Interviewer: What is the target?

Designer: A putative Fe-Mo cluster-binding protein of the NifX family, from Aquitalea. The sequence may be just one domain of it.

Interviewer: And the site, given these sequences?

Target: MPTEIKIAIASQNRRTVSPHAGKCAHFWLLDSADGSCRSLLLSPAQLLCQGGDLADHPLRGVDVLLAASAGQALAQRLQQLGITLSLTTESEPQAAARQWLAGRRATPCQPGKGRCQSITGRT

Starting nanobody: QVQLQESGGGLVQPGGSLRLSCAASGSISSFDKMGWYRQAPGKQRELVAAIFSNGGTYYADSVKGRFTISRDNAKNTVYLQMNSLKPEDTAVYYCTALSLRLGAKYWGQGTQVTVSS

Modelled complex:
Amino acid sequence: MPTEIKIAIASQNRRTVSPHAGKCAHFWLLDSADGSCRSLLLSPAQLLCQGGDLADHPLRGVDVLLAASAGQALAQRLQQLGITLSLTTESEPQAAARQWLAGRRATPCQPGKGRCQSITGRT
Amino acid sequence: QVQLQESGGGLVQPGGSLRLSCAASGSISSFDKMGWYRQAPGKQRELVAAIFSNGGTYYADSVKGRFTISRDNAKNTVYLQMNSLKPEDTAVYYCTALSLRLGAKYWGQGTQVTVSS
């Protein structure tokens, strides 16, 4: 059975993948089950770099968040939302999601693992 | 091929406890996240709890303080301890595993949990 994967792509300018999702207000949301793509705009209080309450956060339900780079604090913040951070070298958001779904993926970024940075090239 | 097998579901009275187990056919340390979704009849699936490869955990607000996720890497098994169960916890519980390397989310077959007096 195909399984759906819900992907968020950090894209502050709506055209390119953002280097740091913590300060990013805009995300593209893709659902692999139906191919839908929609815009999500966070309020200033909802930015991932803020230390605010995560209850009912708009990113809840996302499986994977794509960004061009990230620090360990961001990866830990996403874990509190149940979200796995994945880094991408692709600059165009829909291309990044297509490459992720086709199996071309950067190394995962997890707090405490020392792997929270951009990586070029993959197997 | 990754295979996940749940066990430990059943019928329990409100206030009771159950422990779910999820055995994986391969090393669970290779997954970025393992967890439990649940789906009640007529409702959407929701992520209930997750454990990341670094040991970090996630819990849905509706189960915080009552459910505990854990893992045993040597047995390739993830557990969900469910305490203080309520009728609204009634659902089919699915074990899941996410691999970024494989670009896939895997699901078990599900185990029924019913909380009823």

Designer: The nanobody covers target strand residues V64, T84 and S86, the neighboring D63, the stretch from Q79 to G82, and W100 on a helix. Numbering runs sequentially along each chain, without an antibody scheme. Every structure and change in binding here is computed, not measured.

Interviewer: What happens with F52Q and T57N, both in CDR2?

Designer: F52 lies against target Q79, G82, I83 and T84, while T57 grazes Q79. Predicted binding is much weaker than for the starting design, our baseline. The pose shifts, Q52 only brushes Q79, and the N57 backbone hydrogen-bonds to it. A flexible amide is probably a poor replacement for a broad aromatic face.

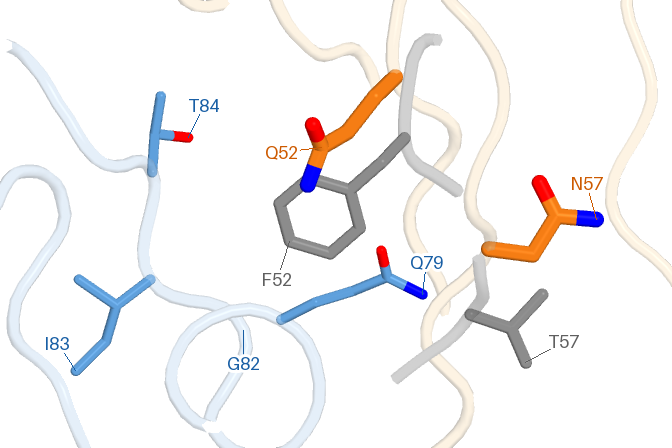
F52Q and T57N beside target Q79, G82, I83 and T84, with old side chains gray, new ones orange and target residues blue. Only one of the repeated predictions is pictured each time, with dashes for its possible hydrogen bonds; the text follows the consensus of the predictions, so the two can differ.

Interviewer: And F52V with K105N?

Designer: Besides F52, this replaces a CDR3 lysine that forms a salt bridge with target D63, rests on I5 and hydrogen-bonds to the E4 backbone. Predicted affinity falls sharply. No reliable pose emerges, so I can only suspect the loss of the ring, the charge or both.

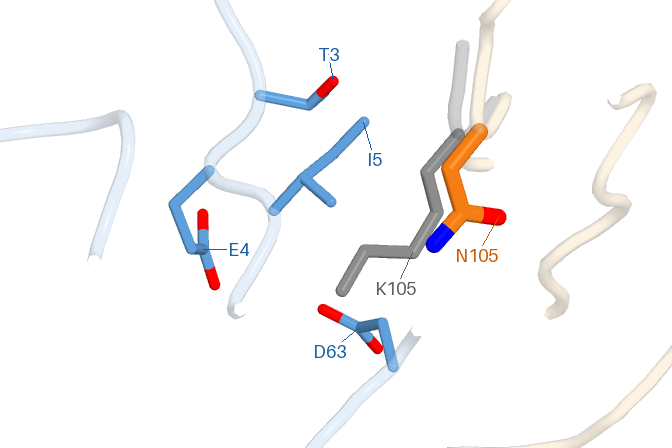
K105N, overlaid on the baseline pose, near target T3, E4, I5 and D63.

Interviewer: What about S53Y and G103V?

Designer: S53 in CDR2 has no lasting contact, and the binder's G103 in CDR3 skims target I5, W100 and R105. Predicted binding is about the same, so the baseline stays. Y53 finds no steady partner, while V103 settles against target W100 and L101. The pose shifts and binder L98 leaves V64 and T84, so gains and losses may cancel.

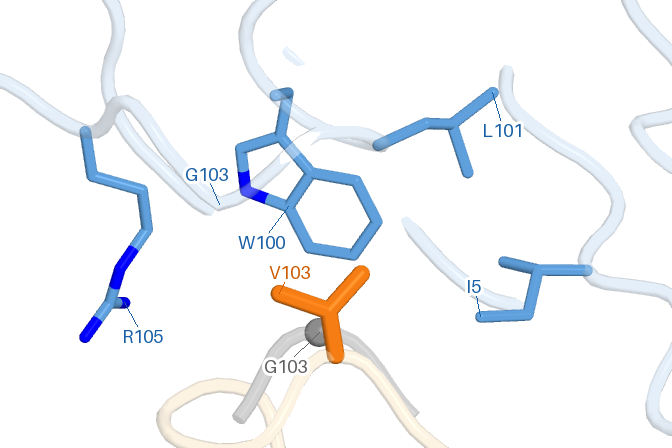
G103V among target I5, W100, L101, G103 and R105.

Interviewer: How does the mutant with K33R and R101L fare?

Designer: K33 in CDR1 hydrogen-bonds to the backbone of target G82, and R101 in CDR3 has only glancing contact with target G103 and R105. The pair is expected to enhance affinity and becomes the baseline. R33 keeps the G82 bond and adds a salt bridge to D63, while the L101 backbone bonds to R105. Arginine's broad guanidinium group can serve both partners, and removing a positive charge near R105 may also help.

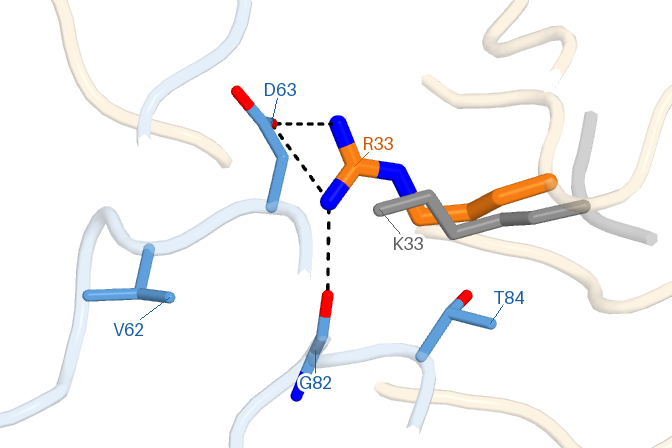
K33R beside target V62, D63, G82 and T84.

Interviewer: Suppose R33K is combined with S53D?

Designer: R33 holds target D63 and G82, and in this baseline S53 hydrogen-bonds to target Q110. The mutant is predicted to impair binding severely. K33 retains only the G82 bond, and D53 has no stable contact. The lost salt bridge is a plausible cause, but the lost Q110 bond and the new negative charge could contribute.

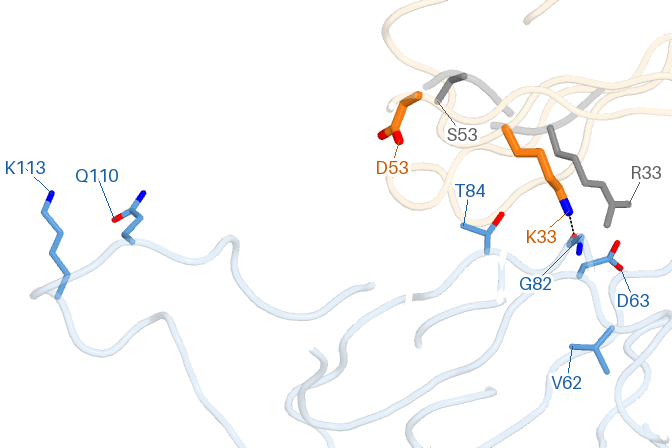
R33K and S53D with target D63, G82, T84 and Q110.

Interviewer: What do L100N and L102R do in CDR3?

Designer: L100 sits against target V64, T84, W100 and P108, with its backbone bonded to R105, and L102 just reaches R105. Predicted affinity rises, and both substitutions join the baseline. N100 hydrogen-bonds to the target's L85 backbone and W100, and nestles against S86 and W100. R102 makes little contact, but binder L101 now rests on target R104, bonding backbone to backbone. A compact amide may suit this strand edge and let the loop settle, though neither substitution is tested alone.

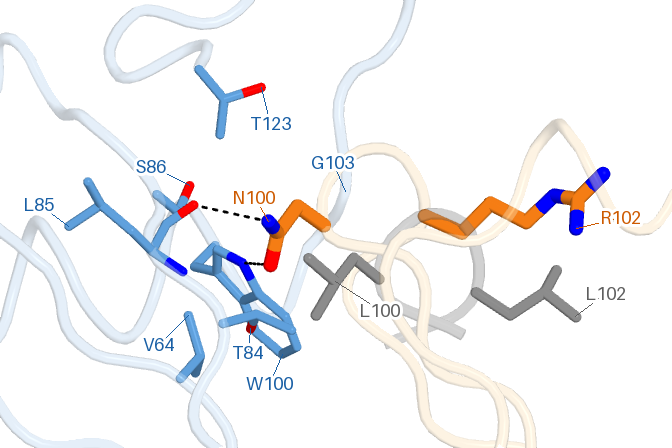
L100N and L102R near target T84, L85, S86, W100 and G103.

Interviewer: Take F52K with G103Q.

Designer: F52 still covers target Q79 and G82 through T84, and the binder's G103 lightly touches target I5, W100, L101 and G103. Predicted binding is far weaker, and the complex cannot be placed with confidence. Lysine puts a charge where a nonpolar ring lay, which is probably costly, and glutamine could also disturb CDR3.

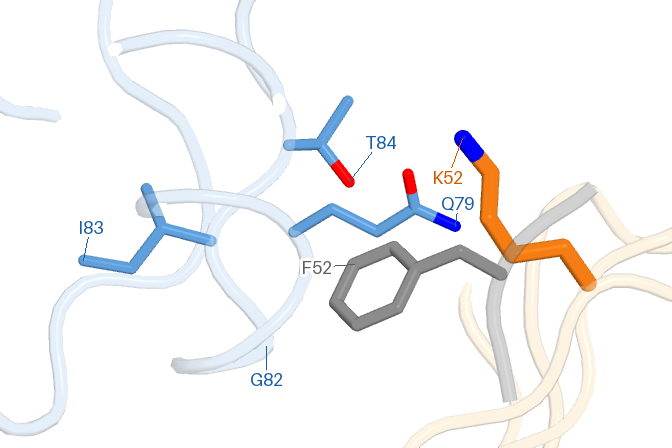
F52K beside target Q79, G82, I83 and T84.

Interviewer: And N100F with R102I?

Designer: N100 has its hydrogen bonds to target L85 and W100, while R102 skirts target L101 and G103. This is expected to reduce affinity greatly. F100 leans on W100 without those bonds, and I102 stays peripheral. Binder R33 and L98 both lose their packing against T84, which suggests that the bulky ring disturbs the wider fit.

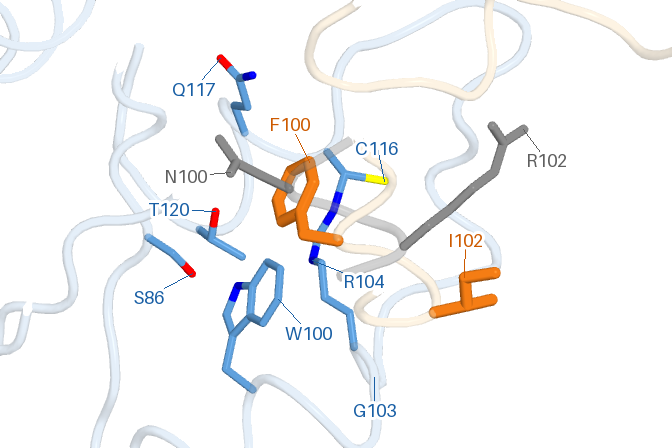
N100F and R102I with target S86, W100, G103 and R104.

Interviewer: What comes of L101I and A104I?

Designer: Binder L101 has the packing and backbone bond with target R104, and A104, also in CDR3, grazes target I5 and W100. Predicted affinity is essentially unchanged, and neither is kept. I101 preserves both interactions, and I104 touches no more than alanine does. The extra bulk apparently finds nothing to fill.

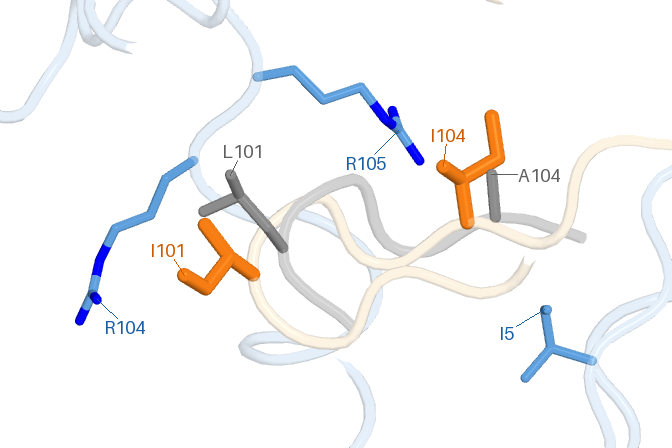
L101I and A104I near target I5, R104 and R105.

Interviewer: How about F52Y and Y58R?

Designer: F52 lies on its patch around target G82. Y58, also in CDR2, hydrogen-bonds to target R60 and lies along Q80, L81 and G82. Predicted affinity drops steeply, with no dependable pose. Arginine may be repelled by R60, and the added hydroxyl at 52 may not fit, but this mutant cannot separate the two.

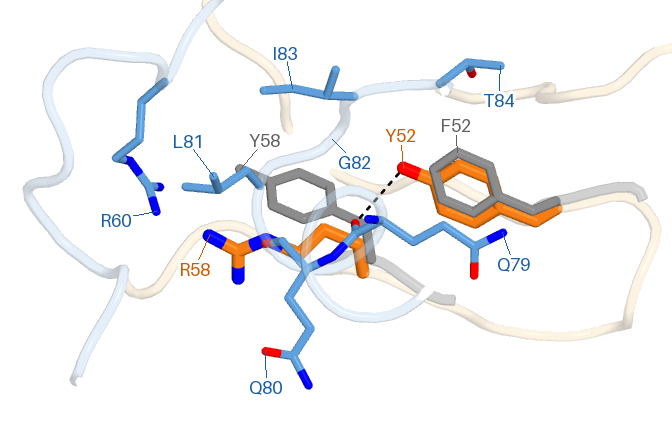
Y58R and F52Y with target R60 and Q79 through T84.

Interviewer: Staying in CDR2, what about N54V and G56K?

Designer: N54 hydrogen-bonds to target Q79, which G56 only brushes. The pair is predicted to impair binding. V54 cannot form that bond, and although K56 lies against Q76 and Q79, binder R33 loses its contact with T84. The new packing seems not to repay the lost bond, or perhaps the lost flexibility of glycine.

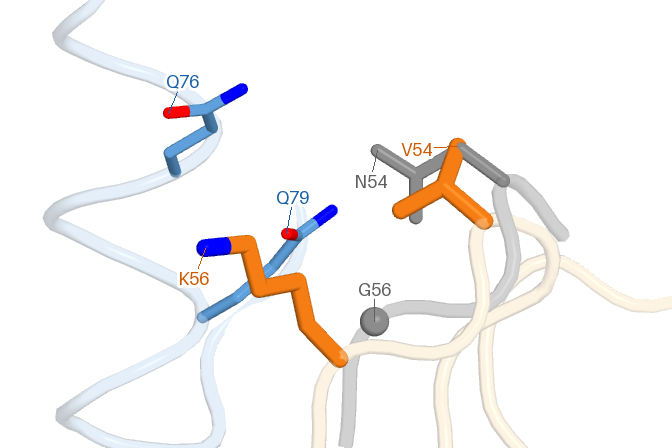
G56K and N54V beside target Q76 and Q79.

Interviewer: And N54G with L98V?

Designer: N54 supplies that Q79 bond, and L98 in CDR3 rests on target D63 and T84. Predicted binding is much weaker. The pose is too uncertain to read contacts from, but glycine has no amide side chain and valine has a shorter reach, so two supports may go at once.

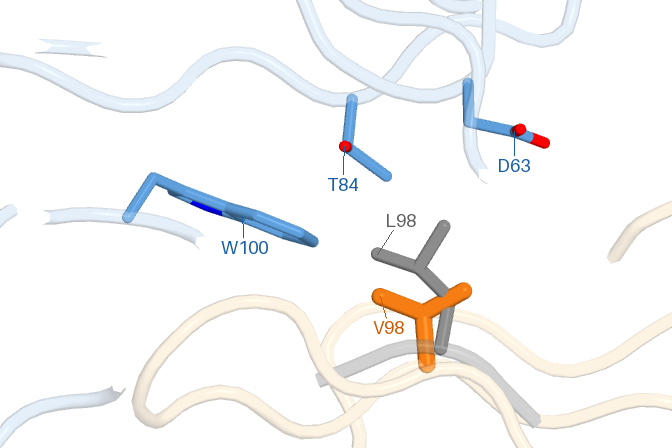
L98V, overlaid on the baseline pose, near target D63, T84 and W100.

Interviewer: What if L101I is paired with G103N?

Designer: Binder L101 holds target R104, and the binder's G103 hovers by target W100 and its neighbors. Predicted affinity falls. N103 bonds to the target's W100 backbone, but I101 loses R104 and binder N100 no longer nestles against W100. Since L101I is tolerated alongside A104I, the likelier cause is asparagine at 103 reshaping the loop.

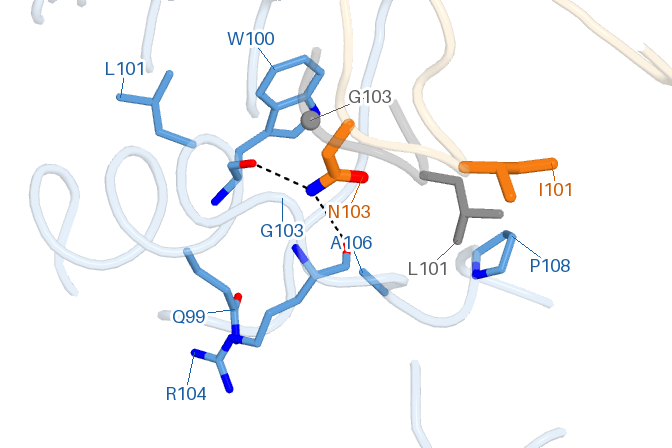
G103N and L101I among target W100, G103, R104 and A106.

Interviewer: What happens with N100A and L101E?

Designer: Binder N100 bonds to target L85 and W100, and L101 to the R104 backbone. Predicted binding holds roughly steady, so the baseline stands. A100 still touches W100, and E101 keeps the backbone bond. Binder L98 gains V64 and W100, although it loses T84, as do R33 and F52. The asparagine's hydrogen bonds therefore look dispensable here, perhaps offset by repacking.

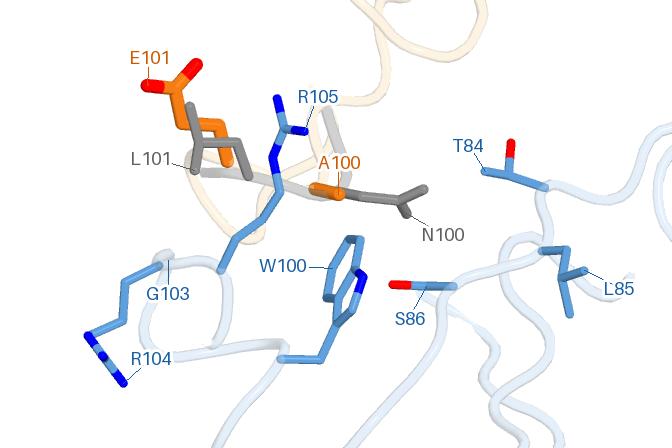
N100A and L101E with target L85, S86, W100 and R104.

Interviewer: And N100L with that same L101E?

Designer: The same contacts with target L85, W100 and R104 are at stake. This mutant is expected to reduce affinity. L100 lies against V64, T84, W100 and P108, but E101 loses the R104 backbone bond. Only position 100 differs from the previous mutant, so leucine fares worse than alanine in this setting, probably because its bulk displaces the loop.

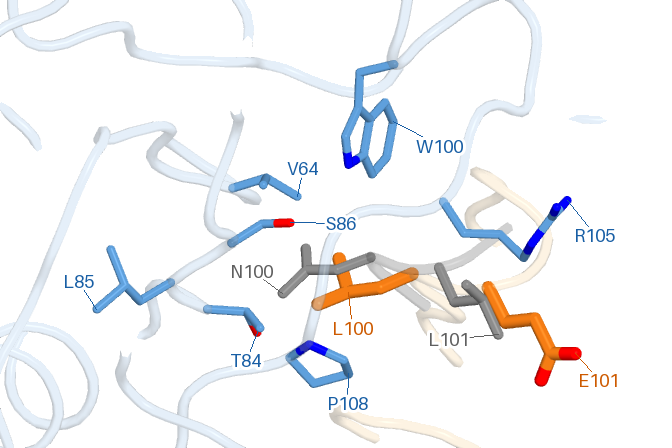
N100L and L101E near target V64, T84, W100, R105 and P108.

Interviewer: What about L101Q with K105V?

Designer: Binder L101 pairs with target R104, and K105 engages target D63, E4 and I5. Predicted binding is weaker. Q101 only skims R104, and V105 keeps just the I5 contact. Valine can supply neither the salt bridge nor the E4 hydrogen bond, which likely matters, though the lost R104 bond could share the blame.

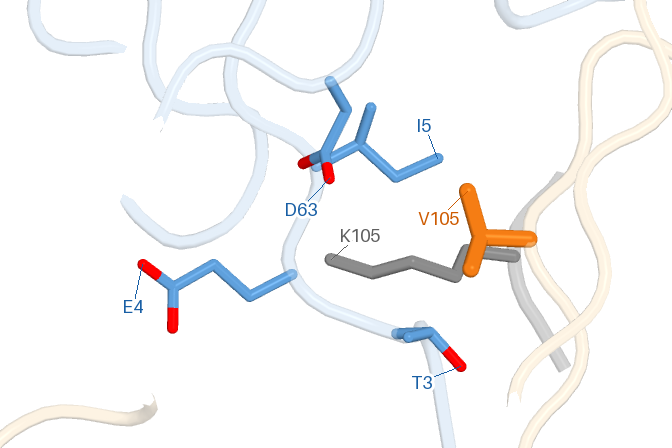
K105V beside target T3, E4, I5 and D63.

Interviewer: Which design is best overall?

Designer: The one carrying K33R, L100N, R101L and L102R. Its predicted binding is far stronger than the starting design's, and its interface is modelled with confidence.

Final nanobody: QVQLQESGGGLVQPGGSLRLSCAASGSISSFDRMGWYRQAPGKQRELVAAIFSNGGTYYADSVKGRFTISRDNAKNTVYLQMNSLKPEDTAVYYCTALSNLRGAKYWGQGTQVTVSS

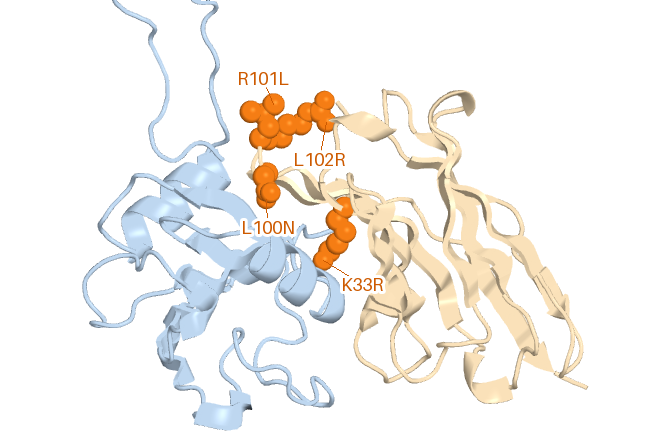
The final complex, with the target pale blue, the binder pale orange and side chains that differ from the start as orange spheres.

Interviewer: So what does this target want from a binder?

Designer: The predictions favor positive charges around target D63, from binder R33 and K105, with a hydrogen bond from framework Y37. In CDR2 they favor aromatic F52 and Y58 on the surface around target G82, and the N54 amide at Q79. In CDR3 they favor leucine at 98 and a small residue at 100, asparagine or alanine, beside target W100. At binder position 101, the backbone bond to target R104 seems to matter more than the side chain.

The substitutions come in pairs, so individual roles remain inferences. Still, the predictions argue against replacing F52, removing the charges facing D63, giving up the Q79 bond, or putting a large hydrophobic residue at 100. Added contacts in CDR3 seem worth little when they cost the loop its existing hold on the target.